Side-chain substitutions in a nanobody against an Immunity protein 45 domain-containing protein

The target, a bacterial Immunity protein 45 domain-containing protein: MKKLLDYHGDLKRGMVLRLPGAYPHEEYVDLMLVELPGGDRRFGLLVATGHKAGLVLVKLPQEAELAGASGISREWVVDNWNRWIYETCRAEEVYLIENYSVPQPVKAT

The starting nanobody: QLQLVESGGGLVQAGGSMRLSCAASRNFHTYERGWHRQAPGKQRELVAKIYLDDTHYADSVKGRFTISRDNTKNTVYLQMNSLKVEDTAVYYCAALQFLDDEYYWGQGTQVTVSS

A model of the two together, with the target as the first chain:
Amino acid sequence: MKKLLDYHGDLKRGMVLRLPGAYPHEEYVDLMLVELPGGDRRFGLLVATGHKAGLVLVKLPQEAELAGASGISREWVVDNWNRWIYETCRAEEVYLIENYSVPQPVKAT
Amino acid sequence: QLQLVESGGGLVQAGGSMRLSCAASRNFHTYERGWHRQAPGKQRELVAKIYLDDTHYADSVKGRFTISRDNTKNTVYLQMNSLKVEDTAVYYCAALQFLDDEYYWGQGTQVTVSS
Repeated sequence: MKKLLDYHGDLKRGMVLRLPGAYPHEEYVDLMLVELPGGDRRFGLLVATGHKAGLVLVKLPQEAELAGASGISREWVVDNWNRWIYETCRAEEVYLIENYSVPQPVKAT
Repeated sequence: QLQLVESGGGLVQAGGSMRLSCAASRNFHTYERGWHRQAPGKQRELVAKIYLDDTHYADSVKGRFTISRDNTKNTVYLQMNSLKVEDTAVYYCAALQFLDDEYYWGQGTQVTVSS
């Protein structure tokens, strides 16, 4: 898990932004970058954990999109974090998870 | 702190139209935004709300009122058509930050519908 500020690639569908939550709720909140078919905006952030899991927090503007709909500009997210995404923490407090881990199935014996 | 300022209220004849505006001190496009109203001696009630592209209206205003937004101006609107005397109330802009469960309210604007 790497700080968003230390990541120098593009943001891709399925990557997760981990940020501090606000009291009295969960300590960390995970936002997954998701694709939103059928509209003018191709990408959004889905709340993946905590008491708001399943909520689409924001549909990202087309100016954040990379050419060919390949993902989202990491620089745009850093520069627009407080204005567009979440004002309660700063971009410096955000971590990136490139490959979200899932529990393994319990094997029957 | 998010600050909300309503404008556009006043006196209007029944059957008339009026548009309310709510300007935010910063971008609030990730908030659920809405209008509530409070008539004298009554409880504050939801009129309309918008979250992303989804809108919801109180039954008493459906077909007459339209909520809309302009994210480039940090503004949400309430277009009120076919106004009735019972629409007389103080109208409040509200914004809910879902991640924090935090509500913000404007000061309110008076709408008076005369017969």

The site combines a hydrophobic stretch of the target, Leu55 to Val58, with a helix and loop running from Asn82 to Thr88. Target Lys52, Lys59 and Glu87 supply charges. In the starting model, the binder's CDR1 lies mainly along the helix and loop, CDR2 meets the hydrophobic stretch, and CDR3 spans both. Residues are numbered sequentially along each chain, without an antibody scheme. All structures and outcomes here are computed, and none is confirmed by experiment.

The first step is D100Y in CDR3. Binder Asp100 hydrogen-bonds to target Tyr86 and Thr88 and rests against that tyrosine, but lies near the like charge of Glu87. For this variant, predicted binding deteriorates, and the starting design stays. The model cannot place the variant reliably, so there are no contacts to explain the loss.

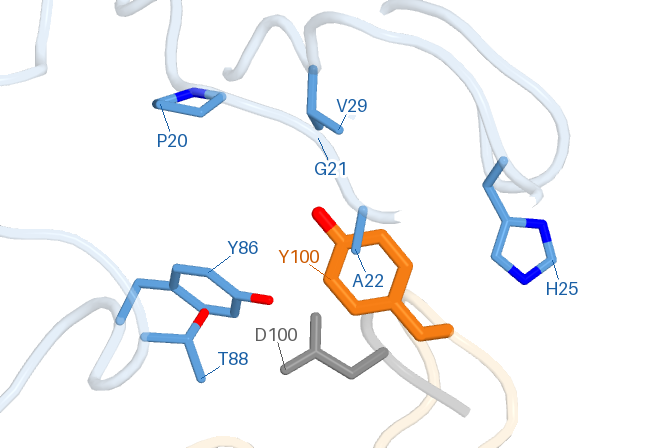
D100Y, with the old side chain in gray, the new one in orange and target residues, including His25, Tyr86 and Thr88, in blue. These views use one predicted model apiece and draw its polar contacts as dashes; some don't hold up in repeat predictions, and the text doesn't count them.

The next step pairs Y31I in CDR1 with D53Q in CDR2. Binder Tyr31 touches and hydrogen-bonds to target Glu87, while binder Asp53 forms a salt bridge with target Lys59. If both substitutions are made, the nanobody is expected to bind worse, and neither is kept. No dependable arrangement of the complex emerges. Giving up polar interactions may be the cost, but neither substitution can be blamed individually.

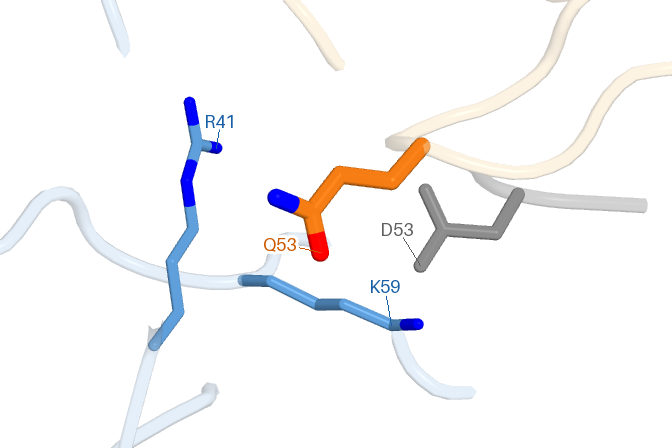
D53Q beside target Arg41 and Lys59.

F98I changes a CDR3 phenylalanine that leans on target Leu55. For modelled binding, the substitution is beneficial, and it is carried forward. Binder Ile98 lies against target Lys52. Nearby, binder Gln97 gains a hydrogen bond to target Glu87 and binder Asp100 reaches target Ala22, although binder Asp101 loses its bond to target His51. A smaller side chain that is still hydrophobic may let the loop settle more comfortably.

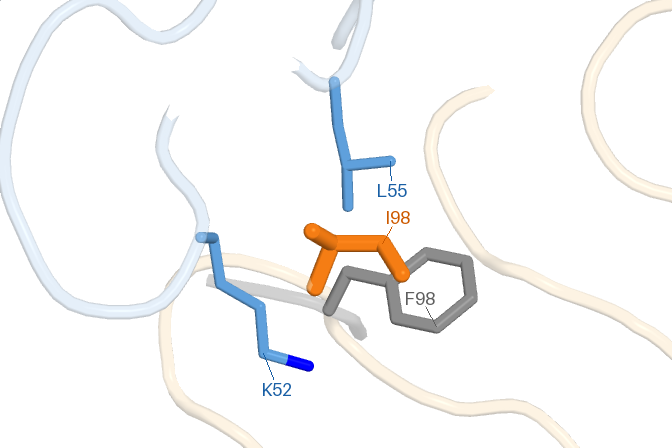
F98I with target Lys52 and Leu55.

T30S and Y51H come together. In the best design so far, binder Thr30 touches target Leu57 and Val58, and binder Tyr51 hydrogen-bonds to the backbone of target Val56. The predicted consequence is strengthened binding, and both are kept. Binder Ser30 contacts target Leu57 and Ile85 and bonds to the latter's backbone, while binder His51 bonds to the backbone of target Leu57. Binder Ile98 also reaches that leucine, though binder His29 loses a bond to the backbone of target Trp84. Smaller side chains may fit more closely here, but this step cannot divide the credit.

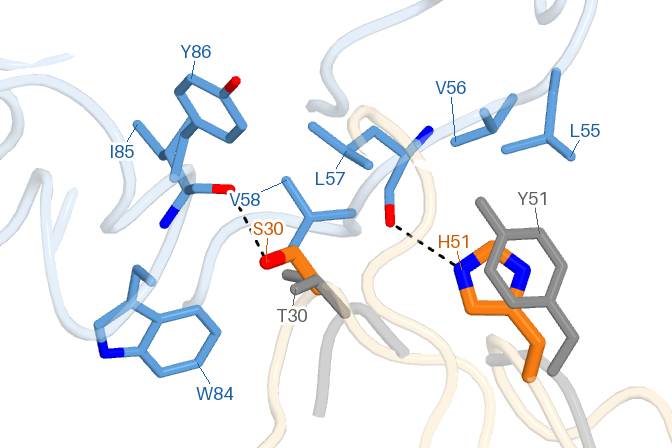
T30S and Y51H with target Leu55 to Val58 and Trp84 to Tyr86.

L96S replaces a CDR3 leucine that only grazes target Lys52. Binding of this variant is predicted to deteriorate, so the leucine stays. Binder Ser96 makes no lasting contact with the target. Binder Gln97 rearranges its hydrogen bonds, Ile98 leaves target Leu57, and binder Asp100 loses a backbone bond to target His25. The leucine may support the shape of CDR3, which would make it matter despite so little direct contact.

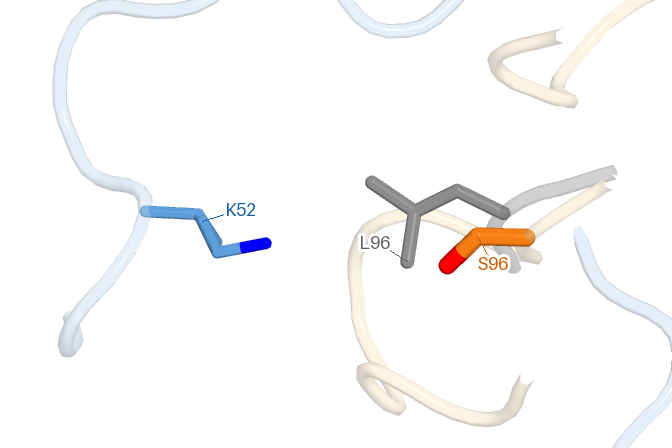
L96S near target Lys52.

S30T restores the original threonine where binder Ser30 touches target Leu57 and Ile85 and bonds to the Ile85 backbone. With this substitution, the nanobody is expected to bind worse, and serine is retained. Threonine touches target Leu57, Val58 and Ile85 but lacks the hydrogen bond. Its branch next to the backbone may sit awkwardly here. The reversal shows that serine contributes in its own right, at least with binder His51 present.

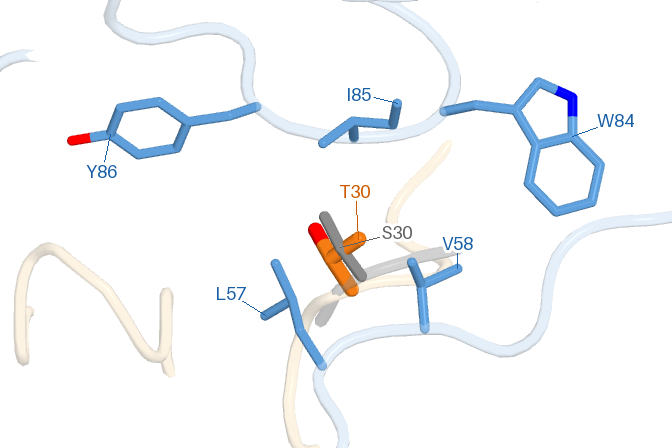
S30T among target Leu57, Val58, Trp84, Ile85 and Tyr86.

S30M puts a longer side chain in place of the same serine, with its contacts to target Leu57 and Ile85. For predicted binding, S30M is about neutral, and the best design so far keeps serine. Methionine lies against target Leu57, Trp84 and Ile85 without the hydrogen bond, while binder Arg26 and Asn27 gain contacts with target Asn82 and Arg83, respectively. Neither small size nor that bond seems indispensable. Serine and methionine are both unbranched, which may be what sets them apart from threonine.

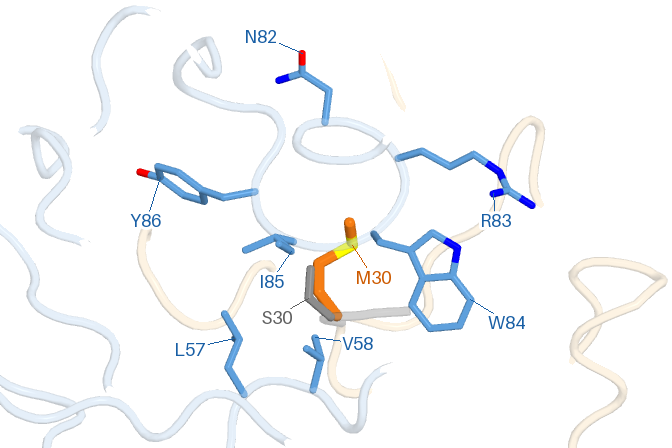
S30M with target Leu57, Val58 and Asn82 to Tyr86.

Q97V alters a CDR3 glutamine that rests on target Tyr86 and hydrogen-bonds to Glu87. The computed consequence is stronger binding, and valine is carried forward. It only brushes target Tyr86, Glu87 and Thr88, so its own contacts do not explain the gain. In the binder's CDR1, Arg26 forms a salt bridge with target Glu87, Phe28 meets target Asn82 and His29 meets target Arg83, while Ser30 loses its packing against target Ile85. The benefit may come indirectly from how the loops sit.

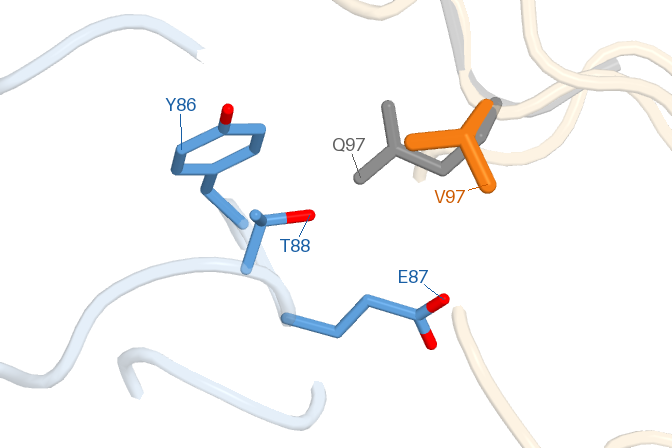
Q97V beside target Tyr86, Glu87 and Thr88.

E102R reverses the charge of a CDR3 residue that has no persistent contact with the target. For this variant, predicted binding improves, and it becomes the best design so far. Binder Arg102 forms a salt bridge with target Glu87 and a hydrogen bond to Thr88, and binder Val97 and Tyr104 close in on the same glutamate. Replacing a negative charge with a positive one probably suits this acidic spot.

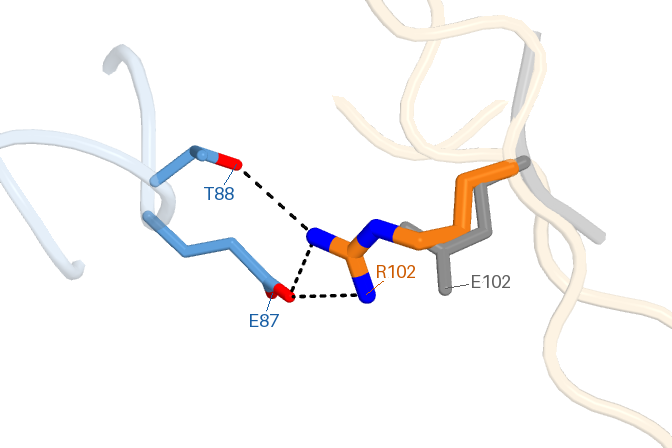
E102R with target Glu87 and Thr88.

H29N changes a CDR1 histidine that lies against target Trp84 and shares a backbone-to-backbone hydrogen bond with target Arg83. If it is made, the nanobody is predicted to bind worse, so histidine stays. Asparagine still touches Trp84, but the backbone bond disappears and binder Phe28 loses contact with target Asn82, Arg83 and Ile85. Gains elsewhere, including a salt bridge from binder Asp53 to target Lys59, apparently fail to offset the looser hold on the helix.

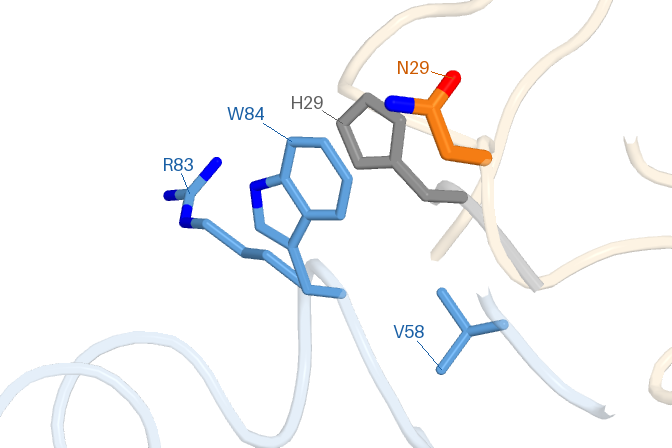
H29N near target Val58, Arg83 and Trp84.

H29E replaces the same histidine, beside target Arg83 and Trp84, with an acid. For modelled binding, it is roughly neutral, and it is not adopted. The backbone bond and the same binder Phe28 contacts are lost again, but binder Glu29 forms a salt bridge with target Arg41 while still touching Trp84. That charge pair, unavailable to asparagine, may make up the difference.

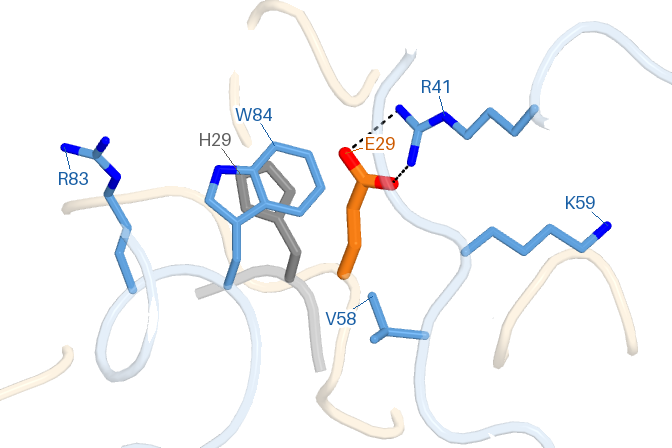
H29E with target Arg41, Arg83 and Trp84.

L52M changes the CDR2 leucine that nestles against target Val56, Val58 and Lys59. The expected result is essentially preserved binding, and leucine remains. Methionine touches the same residues, suggesting that this surface accepts either hydrophobic shape.

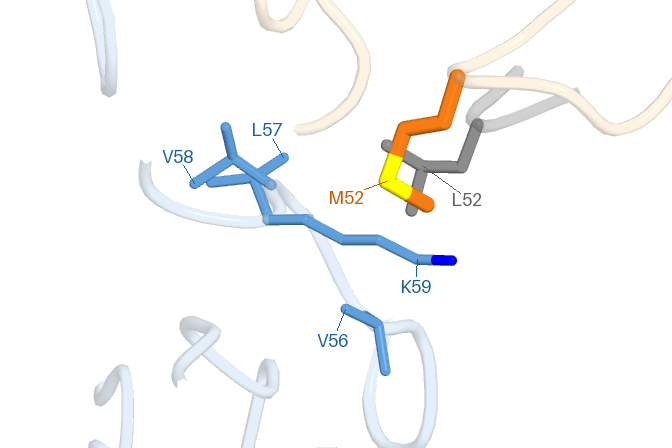
L52M against target Val56 to Lys59.

Y31F removes the hydroxyl from binder Tyr31, which hydrogen-bonds to target Glu87. For this variant, predicted binding persists about unchanged, and tyrosine is kept. Phenylalanine makes only a glancing contact with the glutamate. The bond seems to add little, perhaps because binder Arg26 and Arg102 already engage that charge.

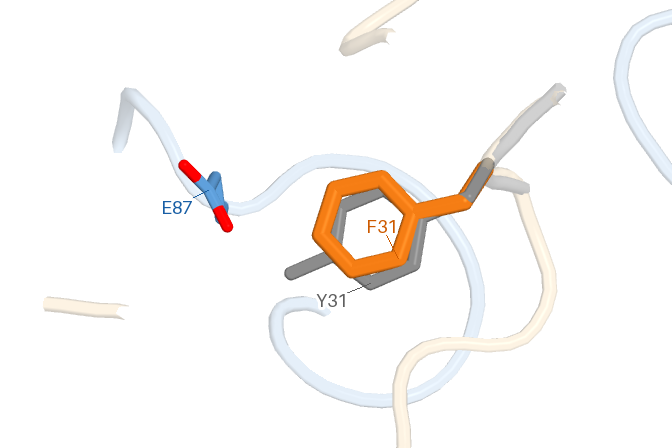
Y31F beside target Glu87.

I98T introduces a polar group where binder Ile98 touches target Lys52, Leu55 and Leu57. With threonine, the nanobody is expected to bind worse, so isoleucine stays. Binder Thr98 keeps target Lys52 and Leu55 but misses Leu57. Binder Arg26 also loses its salt bridge, and binder Phe28 parts from target Ile85 and Tyr86. Threonine is probably too short and polar to cover this leucine patch.

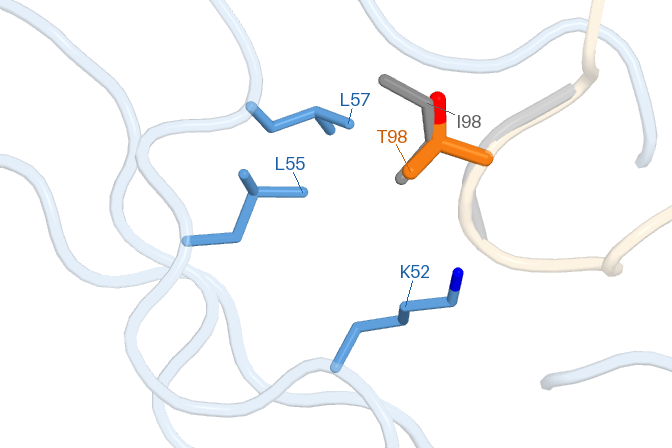
I98T with target Lys52, Leu55 and Leu57.

I98D and L99F are made together. Binder Ile98 covers target Lys52, Leu55 and Leu57, while binder Leu99 sits among target Val29, Val47, Leu57 and Tyr86. For predicted binding, the pair is severely detrimental, and both are dropped. The model finds no trustworthy placement for the variant. A charge on the leucine patch or a ring crowding the hydrophobic pocket could be responsible, but their effects cannot be separated.

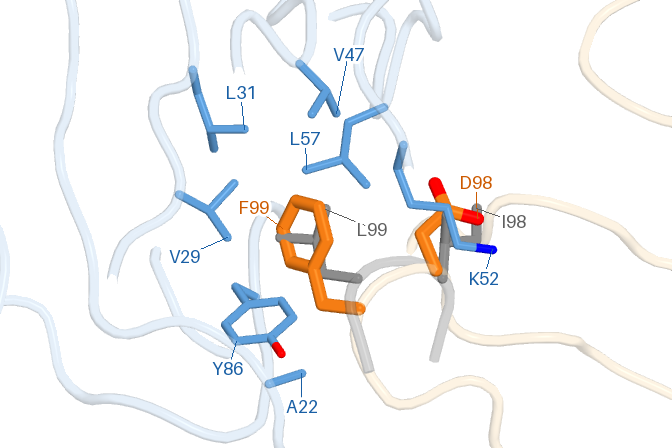
I98D and L99F with target Val29, Val47, Lys52, Leu57 and Tyr86.

D100Y is now made on the best design so far. Here binder Asp100 touches target Ala22 and Tyr86, hydrogen-bonds to Tyr86 and Thr88, and bonds through its backbone to target His25. The predicted consequence is greatly weakened binding, and aspartate stays. Tyrosine spreads over target Gly21, Ala22, Tyr86 and Thr88 and bonds to Thr88 and the Pro20 backbone, but the bonds to Tyr86 and His25 vanish. Binder His29 and Ser30 also lose bonds to the backbone of the target helix. The bulky ring may win its contacts by displacing the rest of the interface.

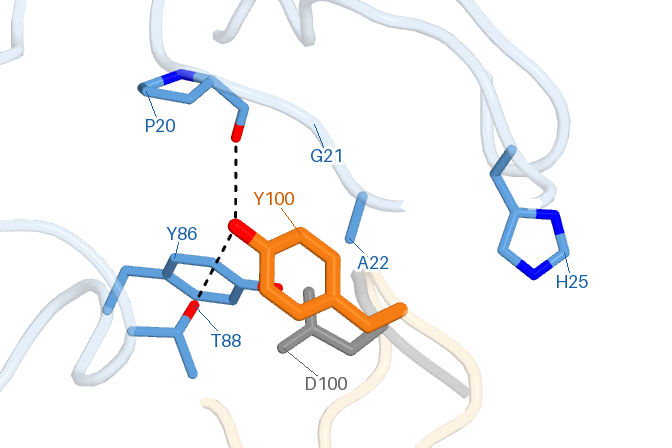
D100Y among target Pro20 to Ala22, His25, Tyr86 and Thr88.

The best design overall carries T30S, Y51H, Q97V, F98I and E102R. It is predicted to bind far better than the start, and its interface is modelled with confidence.

Its sequence: QLQLVESGGGLVQAGGSMRLSCAASRNFHSYERGWHRQAPGKQRELVAKIHLDDTHYADSVKGRFTISRDNTKNTVYLQMNSLKVEDTAVYYCAALVILDDRYYWGQGTQVTVSS

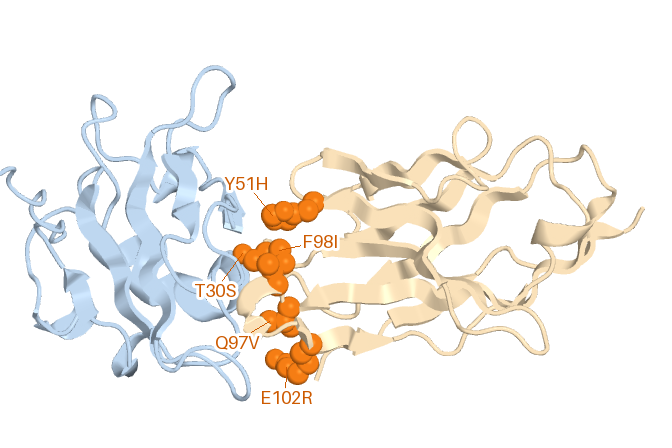
The whole final complex, with the target in pale blue, the binder in pale orange and side chains that differ from the start as orange spheres.

Against this target, the predictions favor a CDR3 with a hydrophobic center followed by charged residues. Binder Ile98 covers target Lys52, Leu55 and Leu57 and fares better than phenylalanine or threonine, while binder Leu99 occupies the pocket by target Val29 and Val47. Binder Asp100 bonds to target Tyr86 and Thr88, and binder Arg102 pairs with target Glu87. Binder Asp101 pairs with target Lys52, though no step tests it. Earlier in the loop, binder Leu96 and Val97 are preferred to the polar alternatives tried, possibly for their effect on its shape.

In CDR1, the predictions favor an unbranched residue at binder position 30 and histidine or glutamate at 29, with either tyrosine or phenylalanine accepted at 31. In CDR2, leucine and methionine serve about equally at 52, and binder His51 reaches the target backbone, although its separate contribution is unknown. The binder changes they disfavor are serine at 96, threonine at 30 or 98, asparagine at 29, Y31I combined with D53Q and, most strongly, tyrosine at 100 and I98D combined with L99F.